# Mutating a nanobody against a STAS/SEC14 domain-containing protein

The target was a STAS/SEC14 domain-containing protein from Chloroflexota.

Target sequence: MVIRPLEIQNAYATYDETTRIVHVTYRGSLDSEVSSAVYEWLNRLIEMVGAEAIFGQIWDFRNVDQFMPDNLQDARKNSRIMNLKQNTGRFPVAMIVKDYYQEEILRGPMKNVPENTRKAIVHSTKDGLAFLQRWHIDNAPESE

Starting nanobody, numbered sequentially: EVQLVESGGGLVQAGGSLRLSCVASGITLGNGLNAWYRQPPGNERDWVATIIGGYTFYADSVKGRFTVSRDNAKNTLYLQMNSLEPEDTATYYCWDFLGRIWGQGTLVTVSS

Predicted starting complex, target first:
């Protein structure tokens, strides 16, 4: 069963069944309400298709104008809860940022996460895809 | 039944060119993730190139010489190999992530 895209004012999230990539795009003001909606949608997707069906995630922050202060704490909490419940160590995540300011804001959520090697901050969709496919190359089983 | 069938391999002199094809049946390649790997004689399978959506990625050893592409009307993945070197000698395999399937391979031999 295919989960419907999340379409709200400041976020769009979808799962591409061909590439098996989750795409999350934020825009405008990113607050806890927006972030929680995306994580709720993502948790439902993972429960429906399983972590093994996900090649990776692309999170695009380039059109975010403002990161609201409460959002960082809630996003970190939601990510930790999802990781404990959903076995998310089976796929890589790339976060696309437009500048150093966004990179610094996002670096905090990655700081003490055991799976740092499966998450990356990048500056373009192409670099995000490069990271995702490299992760699978480095973690692929031996030739069968 | 899902199959990937490589063709276009053969013997070529150093500096030459070959175009490999990988025809898919039972599965649609579409905009998915497809890759070329190669296995040199007596060695493990090495990654060569990846295409996903409209993006392409290459191993450093082949960058600038090889081009991966896909023709969705023919459900076929291609690898254009130019300026071939003896070190490119290998059996070349295509891979489809969605189907988790390899082809049977096509042998490329590059002579000095």
């Amino acid at each position: 069963m295919v989960i419907r895209p999340l379409e709200i004012q400041n976020a769009y999230a979808t799962y591409d069944e061909t590439t098996r990539i989750v795409h999350v795009t934020y825009r405008g003001s990113l607050d806890s309400e927006v972030s929680s909606a995306v994580y709720e949608w993502l948790n439902r997707l993972i429960e429906m298709v399983g972590a093994e069906a996900i090649f990776g995630q692309i999170w695009d922050f380039r059109n975010v104008d403002q990161f609201m202060p409460d959002n960082l704490q809630d996003a970190r909490k939601n990510s930790r809860i999802m990781n404990l419940k959903q076995n998310t160590g089976r796929f890589p995540v790339a976060m696309i940022v437009k500048d150093y300011y966004q990179e610094e804001i996002l670096r905090g959520p990655m700081k003490n996460v055991p799976e740092n090697t499966r998450k990356a901050i990048v500056h373009s969709t192409k670099d995000g895809l490069a990271f995702l496919q490299r992760w699978h190359i480095d973690n692929a089983p031996e030739s069968e | 039944e899902v199959q990937l069938v490589e063709s276009g391999g053969g013997l070529v002199q150093a500096g030459g060119s070959l175009r490999l094809s990988c025809v898919a049946s039972g599965i649609t390649l579409g905009n998915g993730l497809n890759a070329w790997y190669r296995q040199p004689p007596g060695n493990e399978r090495d990654w060569v190139a990846t295409i996903i959506g409209g993006y392409t990625f290459y191993a450093d050893s082949v960058k600038g010489r090889f081009t991966v592409s896909r023709d969705n009307a023919k459900n076929t993945l291609y690898l254009q190999m130019n300026s071939l070197e003896p070190e490119d000698t290998a059996t070349y395999y295509c891979w489809d992530f969605l189907g988790r399937i390899w082809g049977q391979g096509t042998l490329v031999t590059v002579s000095s």

All structures and binding outcomes here are a model's predictions, not measurements.

## F97W

The F97W variant looked like a better predicted binder than the starting nanobody. In CDR3, F97 had rested against the target's R20 and F55. Tryptophan kept both contacts, reached target I54 and H136, and formed a hydrogen bond with H136. Its larger ring probably filled the site more fully while supplying an NH donor that phenylalanine lacks. This candidate became the parent sequence.

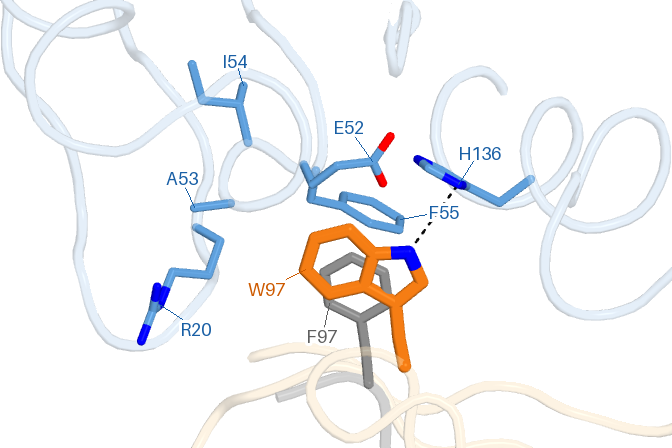
F97W beside target R20, F55 and H136, with the old side chain gray, the new one orange and target residues blue. Each close-up shows one of several predicted models, with close polar atoms joined by dashes; a bond that most other predictions lack is treated as absent in the text.

## I52T

After I52T, the modelled interface was much less stable. The CDR2 isoleucine had lain against target T19 and F55, whereas threonine made no lasting contact. New contacts elsewhere, from binder N31 to target T18 and binder W102 to target S143, did not compensate. The smaller, more polar side chain probably left a hydrophobic patch uncovered, and I52 was retained.

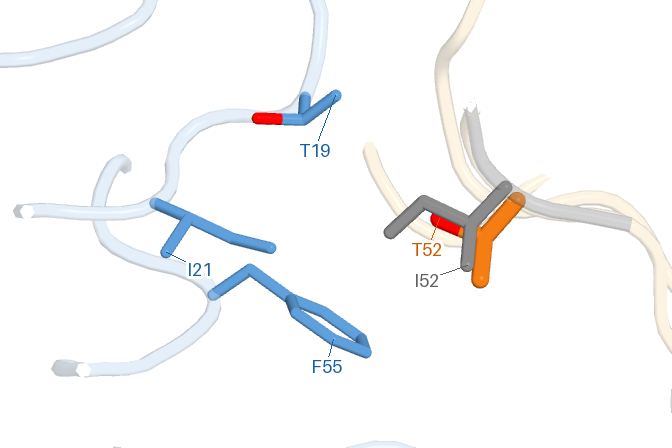
I52T with target T19, I21 and F55.

## Y55M

The Y55M variant was predicted to bind more weakly than the parent sequence. Both tyrosine and methionine at this CDR2 position touched the target's helical residues K126 and L129, so the contacts did not explain the decline. The mutation was dropped.

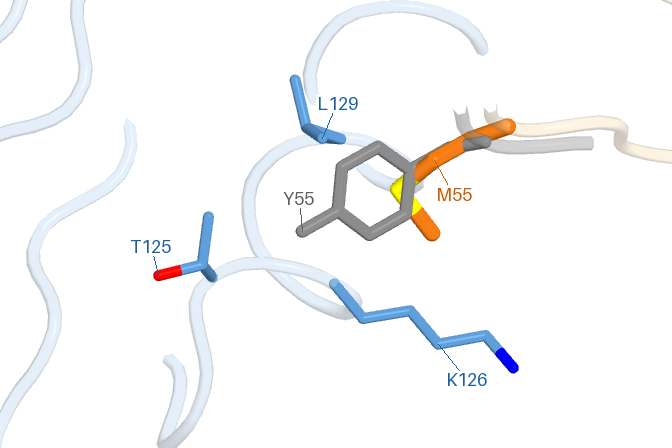
Y55M with target T125, K126 and L129.

## T50V/Y55F

The T50V/Y55F variant looked like a far worse binder in the model and was discarded. Each mutation removed a hydroxyl from CDR2. V50 still touched target Q133 but lost threonine's hydrogen bond to it, while F55 of the binder stayed against target K126 and L129. The missing bond was a plausible cause, although neither mutation was tested alone.

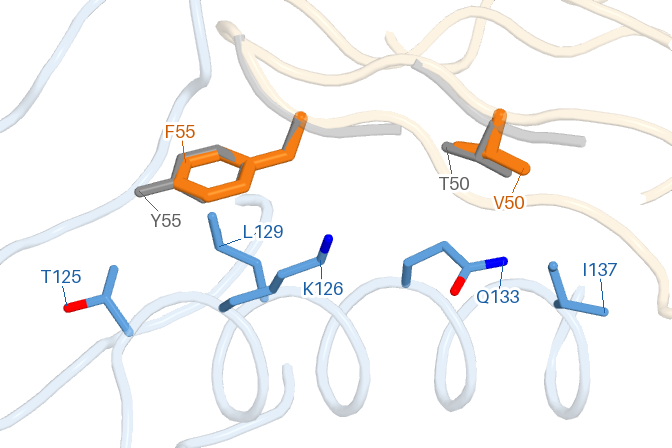
T50V/Y55F with target K126, L129, Q133 and I137.

## F57L

The interface after F57L was predicted to be far less stable. F57, in CDR2, had spanned the target's K126, L129, A130 and Q133 along one face of a helix. Leucine reached only K126 and A130, suggesting that hydrophobicity was insufficient without the ring's breadth. F57 stayed.

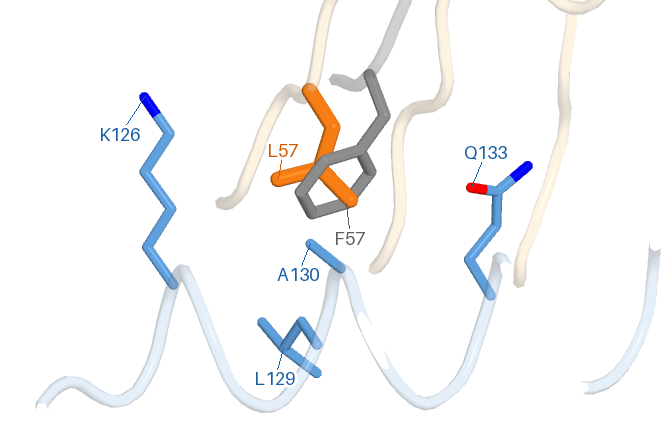
F57L with target K126, L129, A130 and Q133.

## L98Y

The L98Y variant was expected to bind on par with the parent sequence. Tyrosine preserved this CDR3 position's contact with target R20 and added a hydrogen bond to it. Such a bond may gain little when it replaces bonds to water. The mutation was not adopted.

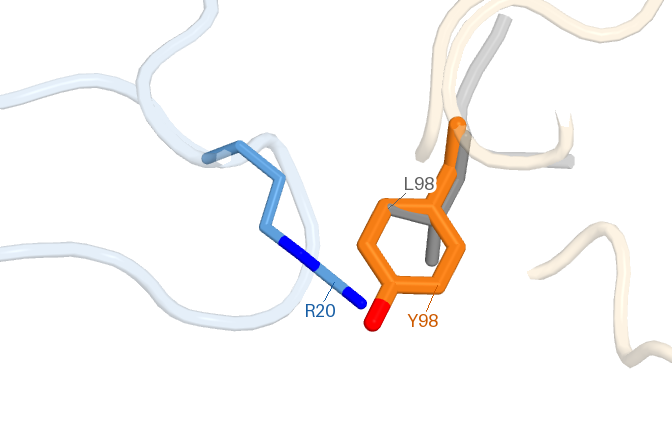
L98Y with target R20.

## G53Q/Y55Q

The G53Q/Y55Q variant looked like neither a better nor a worse predicted binder. In CDR2, G53 had only grazed target T19; Q53 settled against both T19 and L129, and Q55 maintained the contacts with target K126 and L129. Elsewhere, binder Y37 gained target I137 and binder W102 gained target S143, but binder I52 lost T19. Gains and losses may have cancelled, and the parent sequence was unchanged.

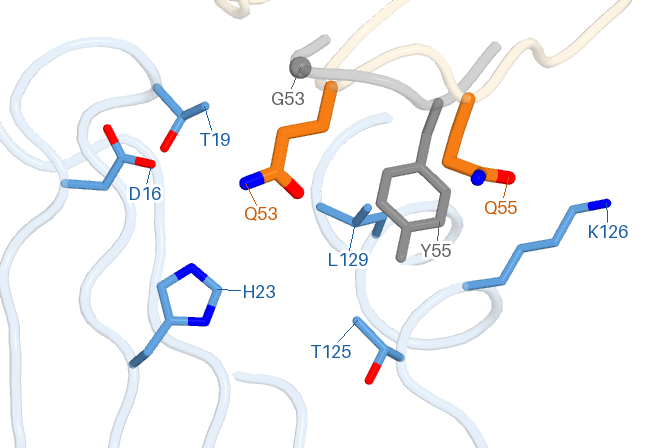
G53Q/Y55Q with target T19, K126 and L129 among the surrounding residues.

## Y55W

With Y55W, the modelled interface was about as stable as before. Tryptophan met the same target residues as tyrosine, K126 and L129, so its extra bulk found no new partner. Y55 was kept.

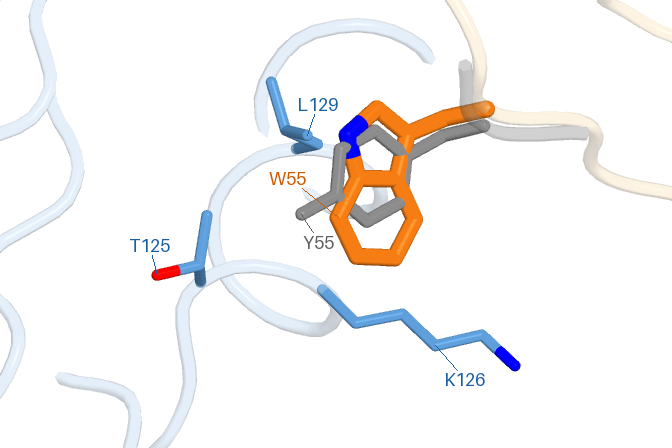
Y55W with target T125, K126 and L129.

## F57Y

The F57Y variant was predicted to bind more weakly than the parent sequence. Tyrosine still covered target L129, A130 and Q133, but exchanged close packing against K126 for a hydrogen bond to its backbone. Accommodating the hydroxyl may have disturbed a snug fit against the helix. The mutation was rejected.

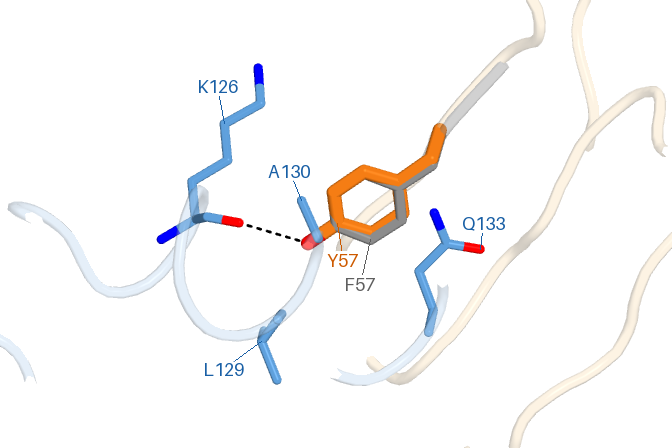
F57Y with target K126, L129, A130 and Q133.

## F57R/L98I

The F57R/L98I variant looked like a much worse binder in the prediction and was set aside. The model could not place it reliably on the target, so its contacts were unknown. Arginine replaced a well-packed ring with a positive charge near target K126, a plausible liability, but isoleucine at the position facing target R20 could also have contributed.

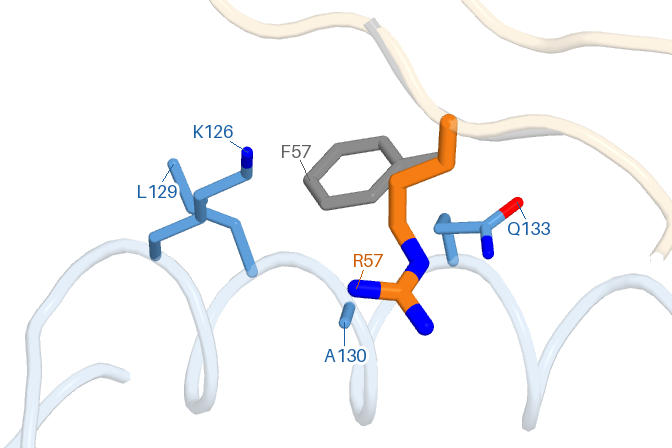
F57R, laid onto the earlier design's pose, with target K126, L129, A130 and Q133.

## T50N

The computed interface after T50N was less stable. Asparagine still formed a hydrogen bond with target Q133, but packed against target I137 instead of Q133. Binder N31 and the backbone of binder G32 also gained contacts with target T18. Preserving the bond was thus not enough; threonine's combination of a hydroxyl and a compact branched shape probably suited Q133 better. T50 remained.

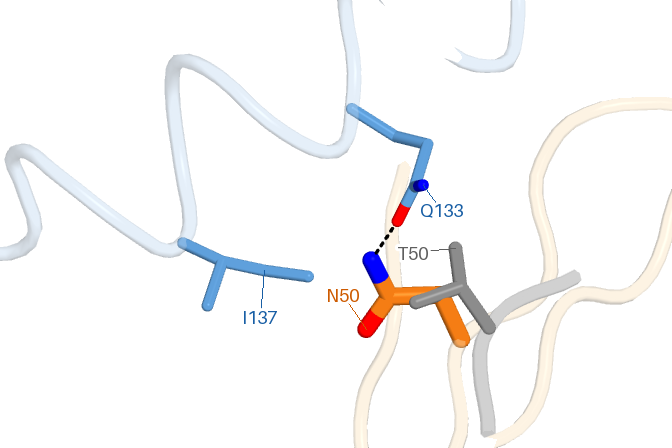
T50N with target Q133 and I137.

## G53T

The G53T variant was expected to bind about as well as the parent sequence. Threonine only brushed target T19 and L129, much as glycine had brushed T19, and binder W102 picked up target E144. Position 53 appeared to have spare room but little to gain from this side chain, so glycine was kept.

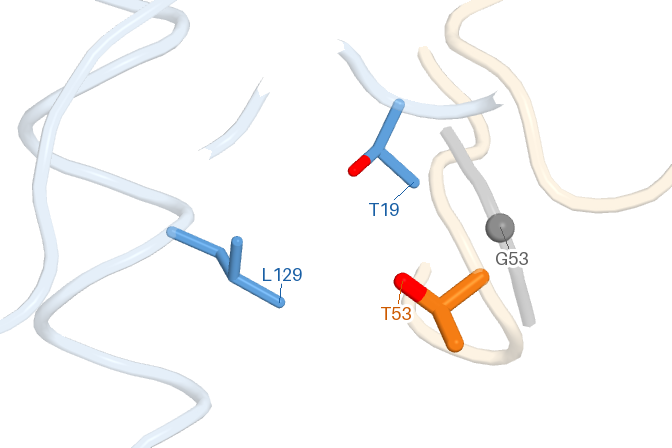
G53T with target T19 and L129.

## Y55G/R100L

The Y55G/R100L variant looked like a far worse predicted binder and was not carried forward. Glycine removed the side chain that had covered target K126 and L129. In CDR3, leucine removed the arginine group that had bonded to the backbone of target E52. No dependable binding geometry emerged, and the two losses could not be separated.

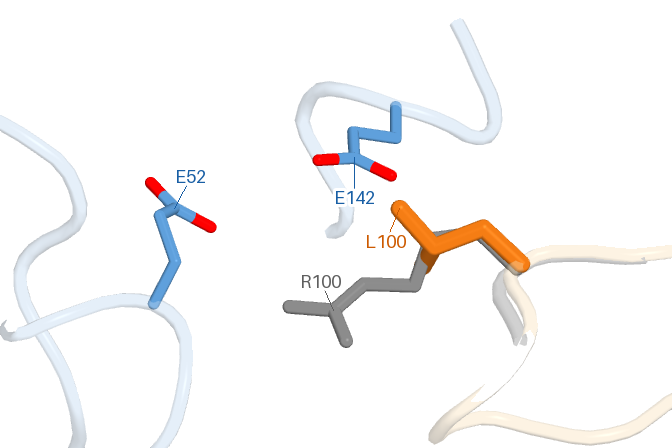
R100L, laid onto the earlier design's pose, with target E52 and E142.

## L33P

The interface after L33P was predicted to be more stable. Proline preserved this CDR1 position's contact with target F55, and neighbouring binder G32 gained a backbone-to-backbone hydrogen bond with target T18. Because proline restricts the backbone, it may have held CDR1 in a shape suited to that target loop. The bond had also appeared with T50N, so it did not guarantee improvement by itself. L33P joined F97W in the parent sequence.

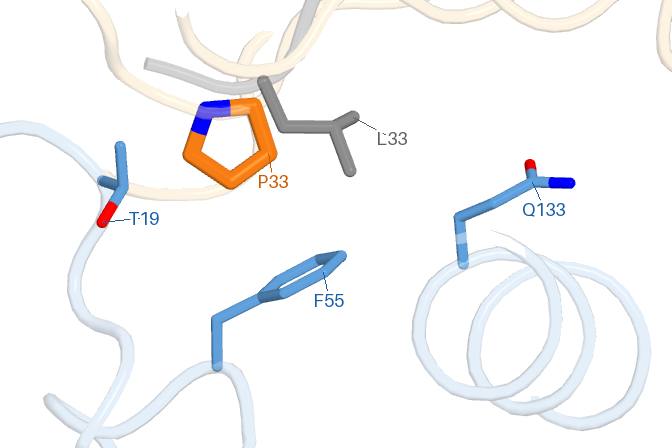
L33P with target T19, F55 and Q133.

## G30N/L98V

The G30N/L98V variant was predicted to bind more strongly than the parent sequence. In CDR1, G30 had made no persistent contact, whereas N30 rested against target T18, and binder P33 now reached target T19 as well. The smaller V98 retained the contact with target R20. Broader coverage of the T18–T19 loop offered a plausible explanation, but neither mutation was isolated. Both were kept.

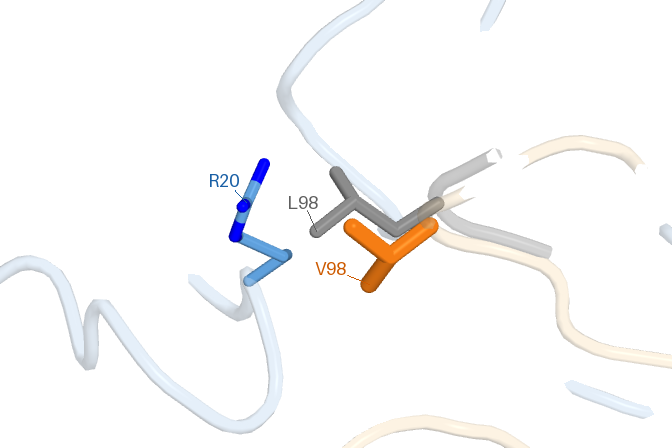
L98V with target R20.

## The resulting nanobody

The best design overall was G30N/L33P/F97W/L98V. It was predicted to bind far better than the starting nanobody, and its interface was modelled with confidence.

Final sequence: EVQLVESGGGLVQAGGSLRLSCVASGITLNNGPNAWYRQPPGNERDWVATIIGGYTFYADSVKGRFTVSRDNAKNTLYLQMNSLEPEDTATYYCWDWVGRIWGQGTLVTVSS

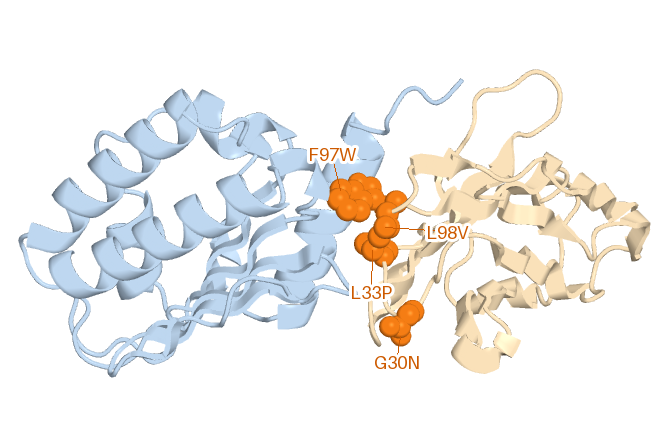
The whole final complex, with the target pale blue, the binder pale orange and side chains that differ from the start as orange spheres.

## What the predictions favored

The predictions favored large hydrophobic side chains around target F55: isoleucine at binder position 52, and tryptophan at 97, which also bonded to target H136. Along the target helix from K126 to I137, they favored phenylalanine at binder position 57 and threonine at 50, with framework W47 lying against target Q133, R134 and I137. Near the target's T18–T19 loop, proline at binder position 33 helped, and asparagine at 30 belonged to a beneficial pair.

Binder positions 53 and 98 were more permissive. Position 55 accepted tyrosine or tryptophan, or glutamine alongside G53Q, but fared worse with methionine. Binder R100 seemed worth preserving for its bond to the backbone of target E52, although it was never changed alone.

The changes to avoid were a small polar residue at binder position 52, a smaller or more polar replacement for F57, and asparagine or possibly valine at 50. An added hydrogen bond coincided with better predicted binding when the existing packing was also preserved, and even then not always.